Student: What is the target, and where does the binder sit on it?

Tutor: It is an HTH arsR-type domain-containing protein, and the site is a surface formed by its helices. The complexes we discuss are computer models, so every binding outcome is a prediction rather than a measurement.

Student: Here is the target sequence: MAVSDTFAVLGDPTRRQIVAFLADGEFPAGEIADQFNVSAPAISQHLRALRLAGLVSVRPNRQQRLYSVNHQALGEAAIWLMRMGGFWNERLAAMDEAVTKT

And here is the starting design, a minibinder of 90 residues: DMYLFLMKLAAKGLLTLPILKNATATVTKENDVYSIIIERGGKEIFRISISEEDLRKGKPFIIKYSDGKEDIVYEDYAEMVSKLKKYFSQ

In silico complex, binder last:
Amino acid sequence: MAVSDTFAVLGDPTRRQIVAFLADGEFPAGEIADQFNVSAPAISQHLRALRLAGLVSVRPNRQQRLYSVNHQALGEAAIWLMRMGGFWNERLAAMDEAVTKT
Amino acid sequence: DMYLFLMKLAAKGLLTLPILKNATATVTKENDVYSIIIERGGKEIFRISISEEDLRKGKPFIIKYSDGKEDIVYEDYAEMVSKLKKYFSQ
Repeated sequence: MAVSDTFAVLGDPTRRQIVAFLADGEFPAGEIADQFNVSAPAISQHLRALRLAGLVSVRPNRQQRLYSVNHQALGEAAIWLMRMGGFWNERLAAMDEAVTKT
Repeated sequence: DMYLFLMKLAAKGLLTLPILKNATATVTKENDVYSIIIERGGKEIFRISISEEDLRKGKPFIIKYSDGKEDIVYEDYAEMVSKLKKYFSQ
């Protein structure tokens, strides 16, 4: 998955909270929905986005589908985003300063 | 703080490495320096640090080991993991 997709996916505060929750265990979608007090369709959309970015995996366990984070993919994404995010923010901040000054 | 969130994710990823079994991690931001501090048996075994300014400038992460040695991580998470594996295999 491209780094720019990961940056966009983790830009959503709800998806960041879901990732933090899943970092400590495996949970079915319904339990994740209950944790964040959001609708089942909203959680499904968040989990799909995280899966497509490669940050979350799902496995069958009996009659449930259990979601978990891909720890290596998250480590890779986190370090990459820190390096690229800081770089882009500095350039964007400098551009904003120049425009608003006049 | 997005950098704190990302450092915490990286720390959790590192703790899945077999070489860091039974280790714990603390992530801090002090004086605009982000650090992952890894401890085993209540003793710091290494930390990974970078200042907020250095992050914005694309400078490398620094690994400092408890024996005084250092590694410089220029590229990515895979390099970070590789250097940790090399250090702890010796």

Each variant is compared with the incumbent, the best design so far. Binder M7, in helix 1, rests against target M82. Is the M7Q variant predicted to hold the target more tightly?

Tutor: Seemingly not; its grip loosens sharply, and no reliable bound arrangement emerges. Glutamine is about as long as methionine, but its polar amide probably suits the greasy M82 side chain poorly.

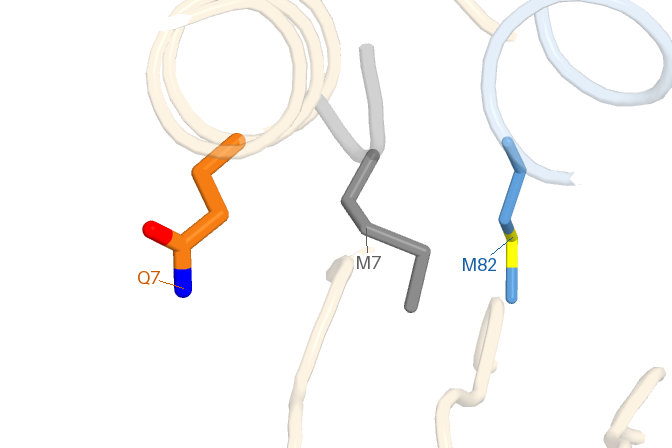
M7Q beside target M82, with the old side chain gray, the new one orange and target residues blue. These views use one predicted model apiece and draw its polar contacts as dashes; the discussion ignores those that don't recur across predictions.

Student: Binder L9, also in helix 1, touches target V19 and L74. Does L9V improve binding, or is it a liability?

Tutor: It's a predicted liability. Valine keeps target L74 and adds A78 but loses V19, which binder F5 picks up. The shorter, beta-branched side chain may span this patch less well, and it generally favors helices less.

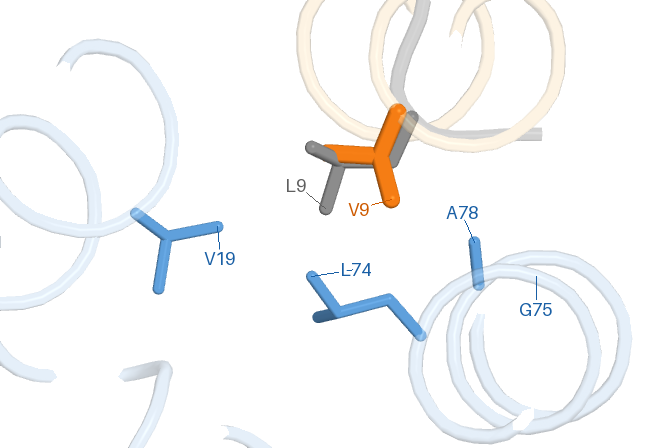
L9V with target V19, L74, G75 and A78.

Student: Binder G58 lies in a loop and grazes target R83. In what direction, if any, would G58P move binding?

Tutor: Steeply downward, in the prediction, with no dependable placement of the binder. Proline restricts the backbone where glycine leaves it free, so it may distort the loop facing R83.

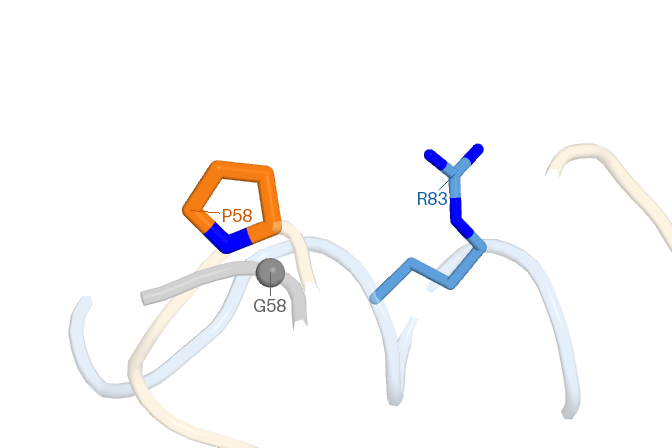
G58P with target R83.

Student: Binder F61, on strand 4, lies against target I79, M82 and R83. Estimate whether F61N improves, impairs or maintains binding.

Tutor: It likely impairs it severely, and the modelled complex becomes uncertain. A small polar asparagine presumably cannot replace a ring covering the hydrophobic I79 and M82.

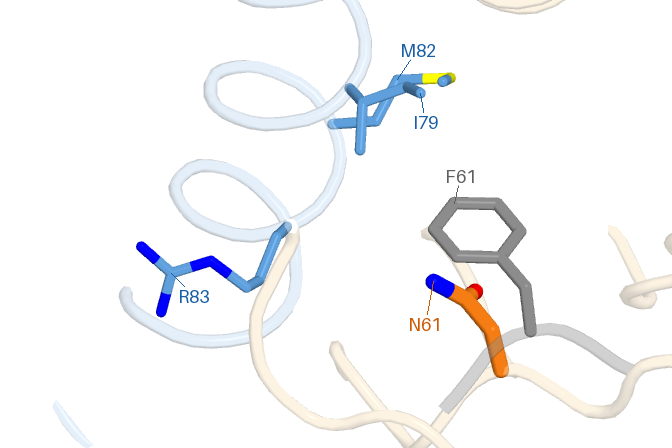
F61N with target I79, M82 and R83.

Student: Binder R56, in helix 2, only brushes target G86, F87 and E90. Does the R56K variant hold on more tightly?

Tutor: Seemingly not; its predicted grip stays similar. K56 makes a backbone-to-backbone hydrogen bond with target G86. Binder L9 gains target A78 and binder K12 gains target H71, while binder Y3 loses target M82. These shifts may offset each other, and the starting design stays.

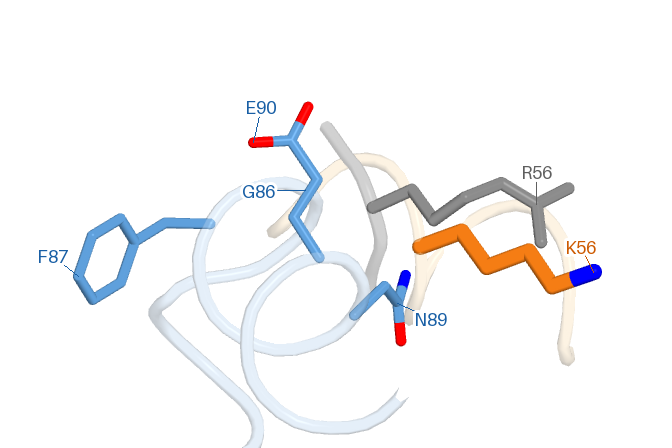
R56K with target G86, F87, N89 and E90.

Student: Back to binder M7 and its contact with target M82. Is M7W an improvement or a liability?

Tutor: A large liability, by prediction, leaving no trustworthy complex. Tryptophan is hydrophobic but bulky and rigid. Together with M7Q, this suggests that the position needs both nonpolar character and a close fit.

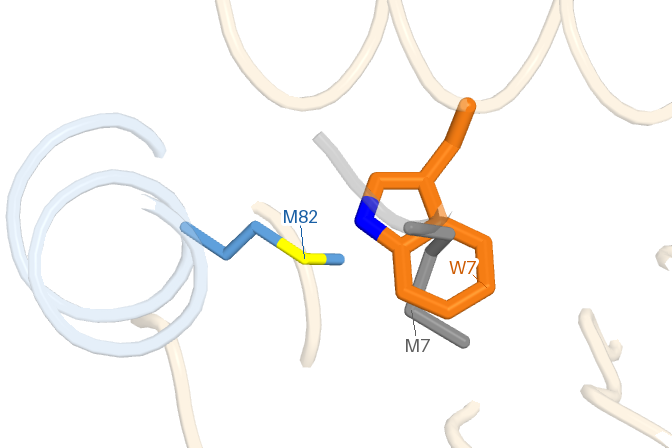
M7W with target M82, the variant overlaid on the earlier design's pose.

Student: Binder P60, in the loop, makes only glancing contact with target R83. Which way would P60V move binding?

Tutor: Far downward, as computed. Valine finds no lasting contact with the target. So faint a lost contact hardly explains the drop; proline may instead hold the loop and the neighboring binder F61 in place.

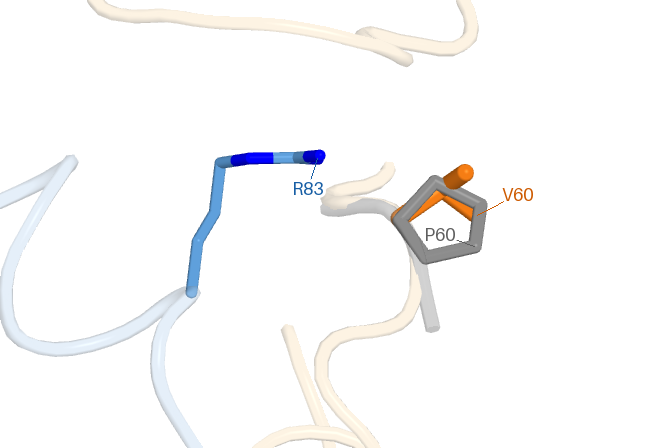
P60V with target R83.

Student: Binder G13, in helix 1, scarcely reaches target H71. What is your estimate for G13A?

Tutor: It likely improves binding in the model, and this variant becomes the incumbent. Alanine settles against H71, while binder Y3 gains contact with target G85 and a hydrogen bond to target N89. The added methyl plausibly fills a small gap and steadies the helix.

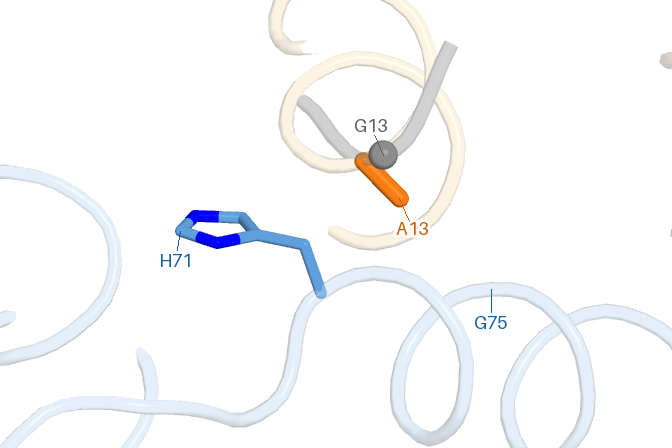
G13A with target H71 and G75.

Student: Binder A78, in helix 3, has no consistent target contact. Does A78S tighten the hold?

Tutor: Seemingly not; the computed grip stays similar, and alanine remains. Serine just skims target Q72 and E76, probably too lightly for its hydroxyl to matter.

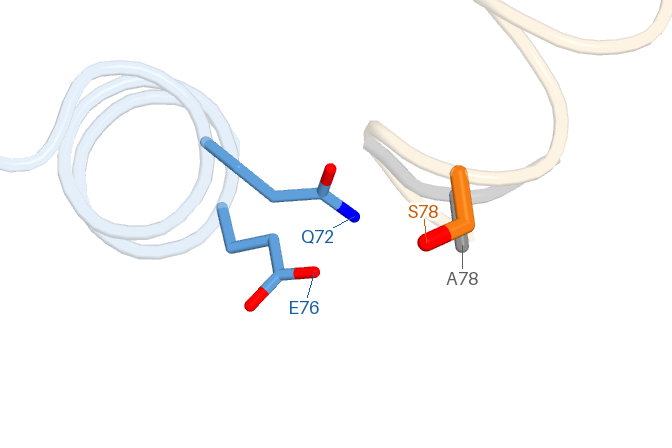
A78S with target Q72 and E76.

Student: Next door, binder Y77 lies across target G75, E76 and I79. Does Y77F improve binding, or is it a liability?

Tutor: Neither; it's predicted to be neutral, so tyrosine stays. Phenylalanine keeps those contacts and also reaches target Q72, suggesting that the hydroxyl is dispensable.

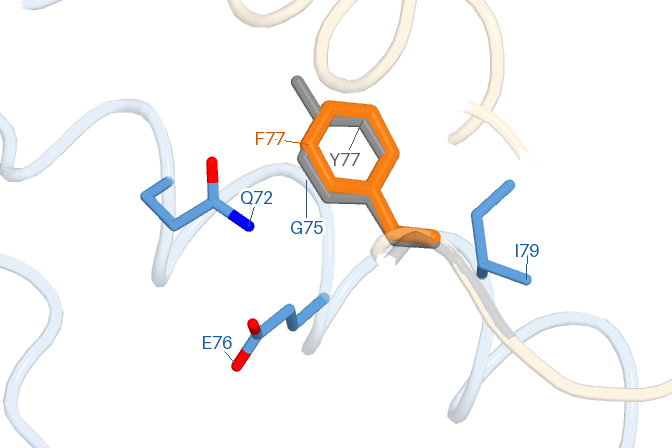
Y77F with target Q72, G75, E76 and I79.

Student: Binder F5, in helix 1, leans on target R16. In what direction, if any, would F5E move binding?

Tutor: Upward, in the prediction. Glutamate forms a salt bridge with R16, and binder L9 gains target A20. A negative charge seems a better partner for this arginine than an aromatic ring. The incumbent is now G13A+F5E.

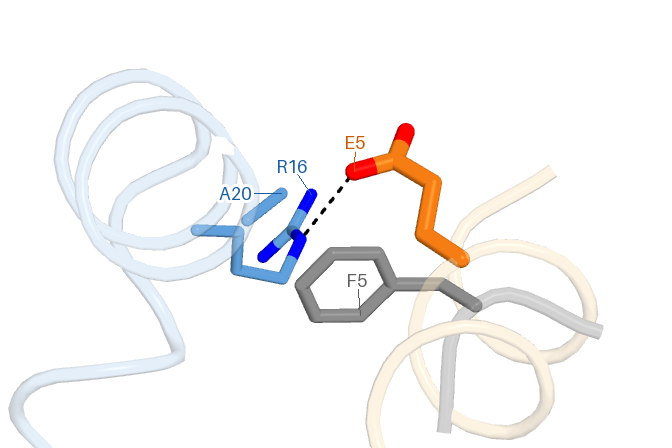
F5E with target R16 and A20.

Student: In this incumbent, binder R56 lightly touches target G86 and F87. Would R56N improve, impair or maintain binding?

Tutor: It is expected to maintain it, and is not carried forward. Asparagine merely grazes target G86, N89 and E90. With lysine also neutral, neither length nor positive charge appears important at this edge.

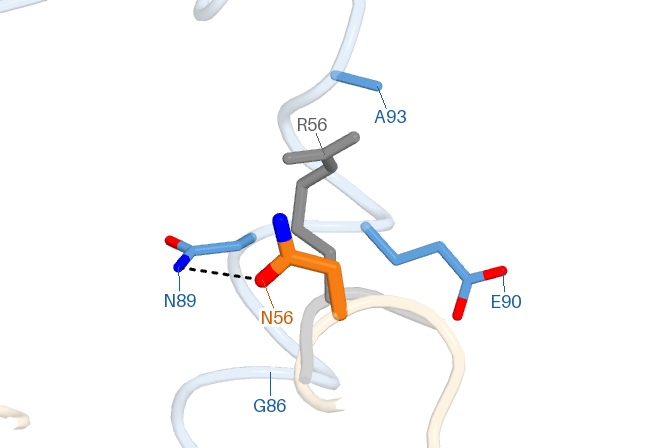
R56N with target G86, N89, E90 and A93.

Student: Binder Y3, in helix 1, now contacts target M82 and G85 and hydrogen-bonds to the backbone of G85 and G86. Does Y3F hold on more tightly?

Tutor: Seemingly not; its modelled grip is much the same, so Y3 remains. Phenylalanine gives up the hydrogen bonds but lies against target M82, G85 and G86. Those bonds may add little, since their partners can also bond with water.

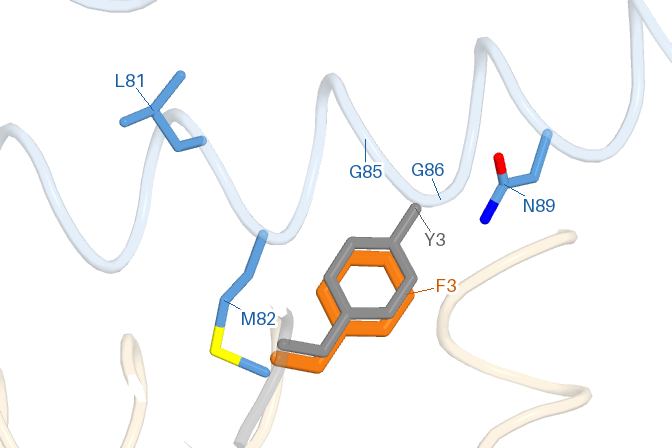
Y3F with target L81, M82, G85, G86 and N89.

Student: Binder Y77 currently covers target Q72, G75, E76 and I79. Does Y77Q help binding or hurt it?

Tutor: It's a serious predicted liability, with no convincing docked arrangement. Glutamine can make hydrogen bonds, but it lacks the broad flat surface that tyrosine and phenylalanine seem to supply here.

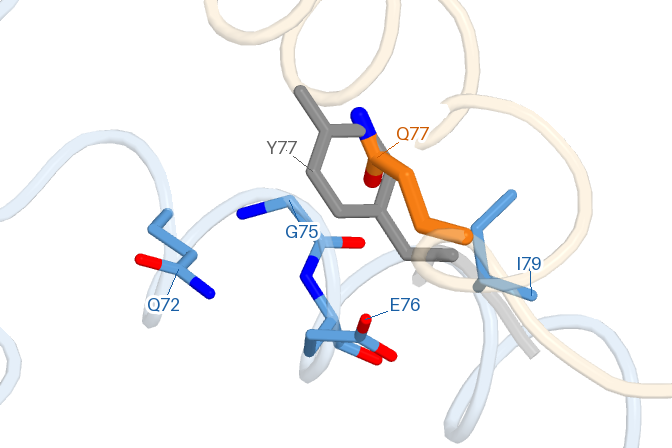
Y77Q with target Q72, G75, E76 and I79.

Student: And where would Y77N, replacing the same ring on the same patch, move binding?

Tutor: Sharply downward, as modelled, and again the binder's placement is uncertain. Both amides fare badly where phenylalanine is tolerated, which points to the ring's packing as the useful feature.

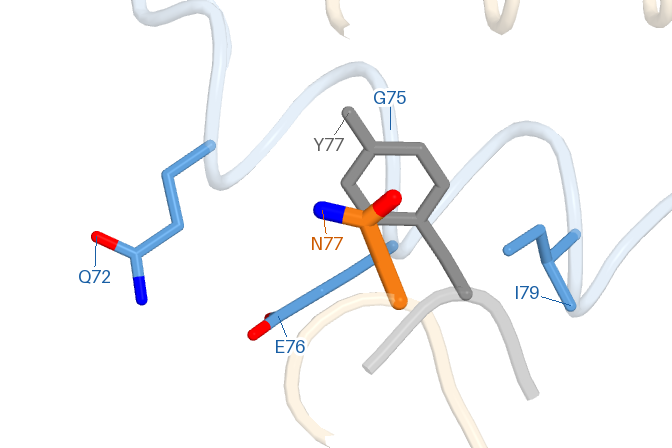
Y77N with target Q72, G75, E76 and I79.

Student: Binder L6, in helix 1, nestles among target A78, L81 and M82. Estimate the effect of L6F.

Tutor: It likely impairs binding, according to the model. Phenylalanine retains those contacts and adds target R16, so lost contacts are not the explanation. The larger ring may fit awkwardly in a space suited to leucine.

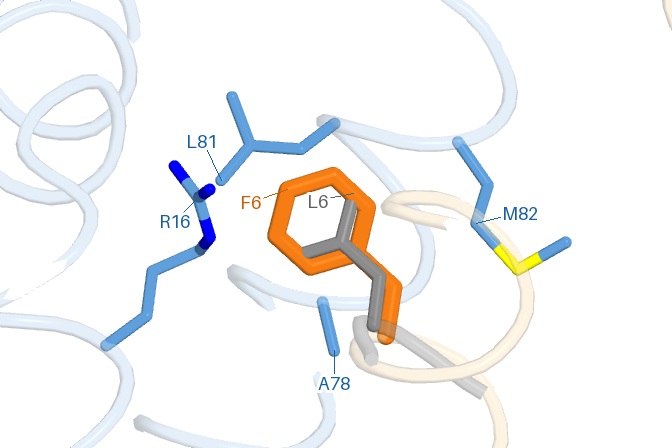
L6F with target R16, A78, L81 and M82.

Student: Binder K59, in the loop, hardly touches target R83 in the incumbent. Does K59R give a firmer hold?

Tutor: Seemingly not; its predicted grip loosens. R59 keeps the positive charge and has a backbone hydrogen bond to R83, so the contacts leave this result unexplained.

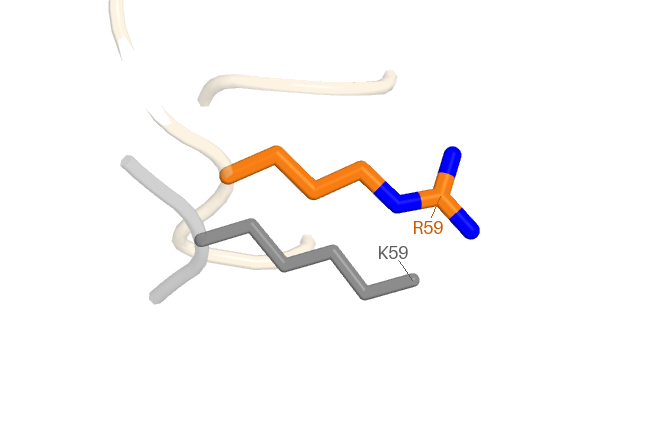
K59R, with no target residue near enough to be drawn.

Student: Binder L55, in helix 2, meets target M82. Does L55V improve binding, or is it a liability?

Tutor: Neither; it's computed to be neutral, and leucine stays. Valine still meets M82, although binder L6 loses target A78. A smaller hydrophobic side chain apparently suffices here, unlike at binder position 9.

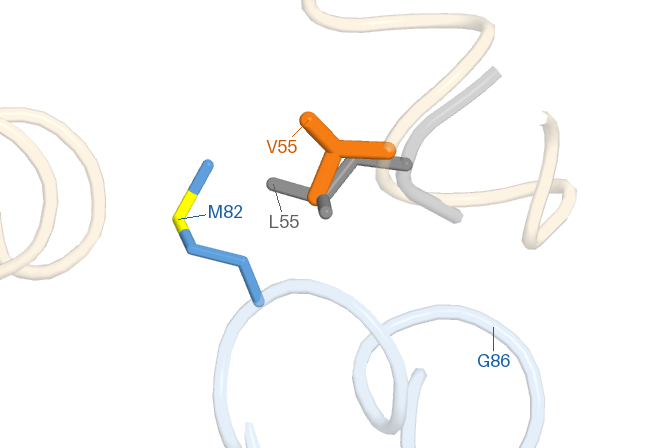
L55V with target M82 and G86.

Student: Binder A13 sits against target H71. Which way would A13G move binding, restoring glycine while keeping E5?

Tutor: Far downward, in the prediction. Glycine trades the H71 packing for a backbone hydrogen bond to target Q72. Binder T16 also bonds to Q72, and binder L9 and K12 gain target A78 and H71, respectively. However, target R16 loses both its packing with binder M2 and its salt bridge with binder E5, and L9 loses target V19. The methyl may therefore help seat helix 1 so that E5 can reach its partner.

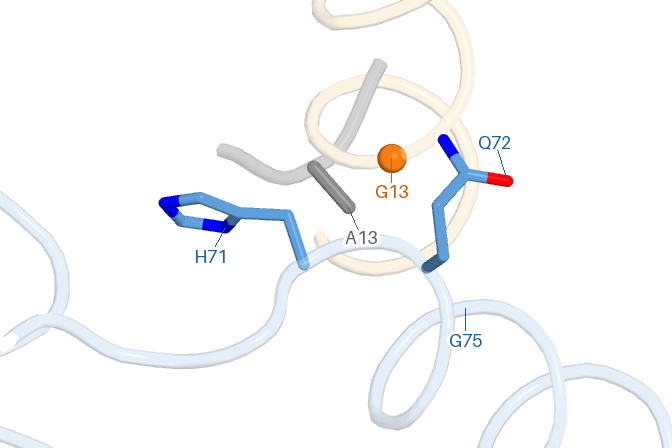
A13G with target H71, Q72 and G75.

Student: Which design comes out best overall?

Tutor: The one carrying F5E+G13A. It is predicted to bind far better than the starting design, and its interface is modelled with confidence. Its sequence is: DMYLELMKLAAKALLTLPILKNATATVTKENDVYSIIIERGGKEIFRISISEEDLRKGKPFIIKYSDGKEDIVYEDYAEMVSKLKKYFSQ

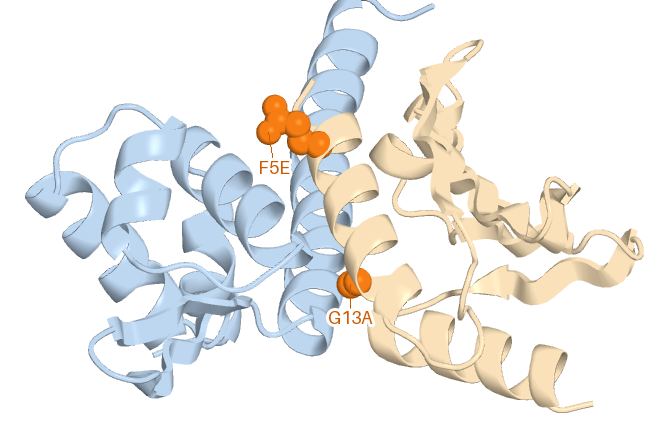
The whole final complex, with the target pale blue, the binder pale orange and the side chains changed by F5E+G13A as orange spheres.

Student: So what does this target want from a binder?

Tutor: The predictions favor a closely fitted hydrophobic center around target I79 and M82, supplied by binder L6, M7, A10, F61, Y77 and M80, with Y3 and L55 alongside. Among the residues tried, they prefer leucine at binder position 6, methionine at 7, phenylalanine at 61, and either tyrosine or phenylalanine at 77. Along the binder's helix 1, they also favor glutamate at 5 to pair with target R16, leucine at 9 to span target V19 and L74, and alanine at 13 against target H71.

They tolerate the mutations tried at binder positions 3, 55, 56 and 78, without clear gain. They argue against polar amides at 7, 61 and 77, bulky rings at 6 and 7, and trimming the side chains at 9 and 13. They also favor keeping the binder's G58, K59 and P60 beside target R83, since a loop that makes little contact can still be costly to change.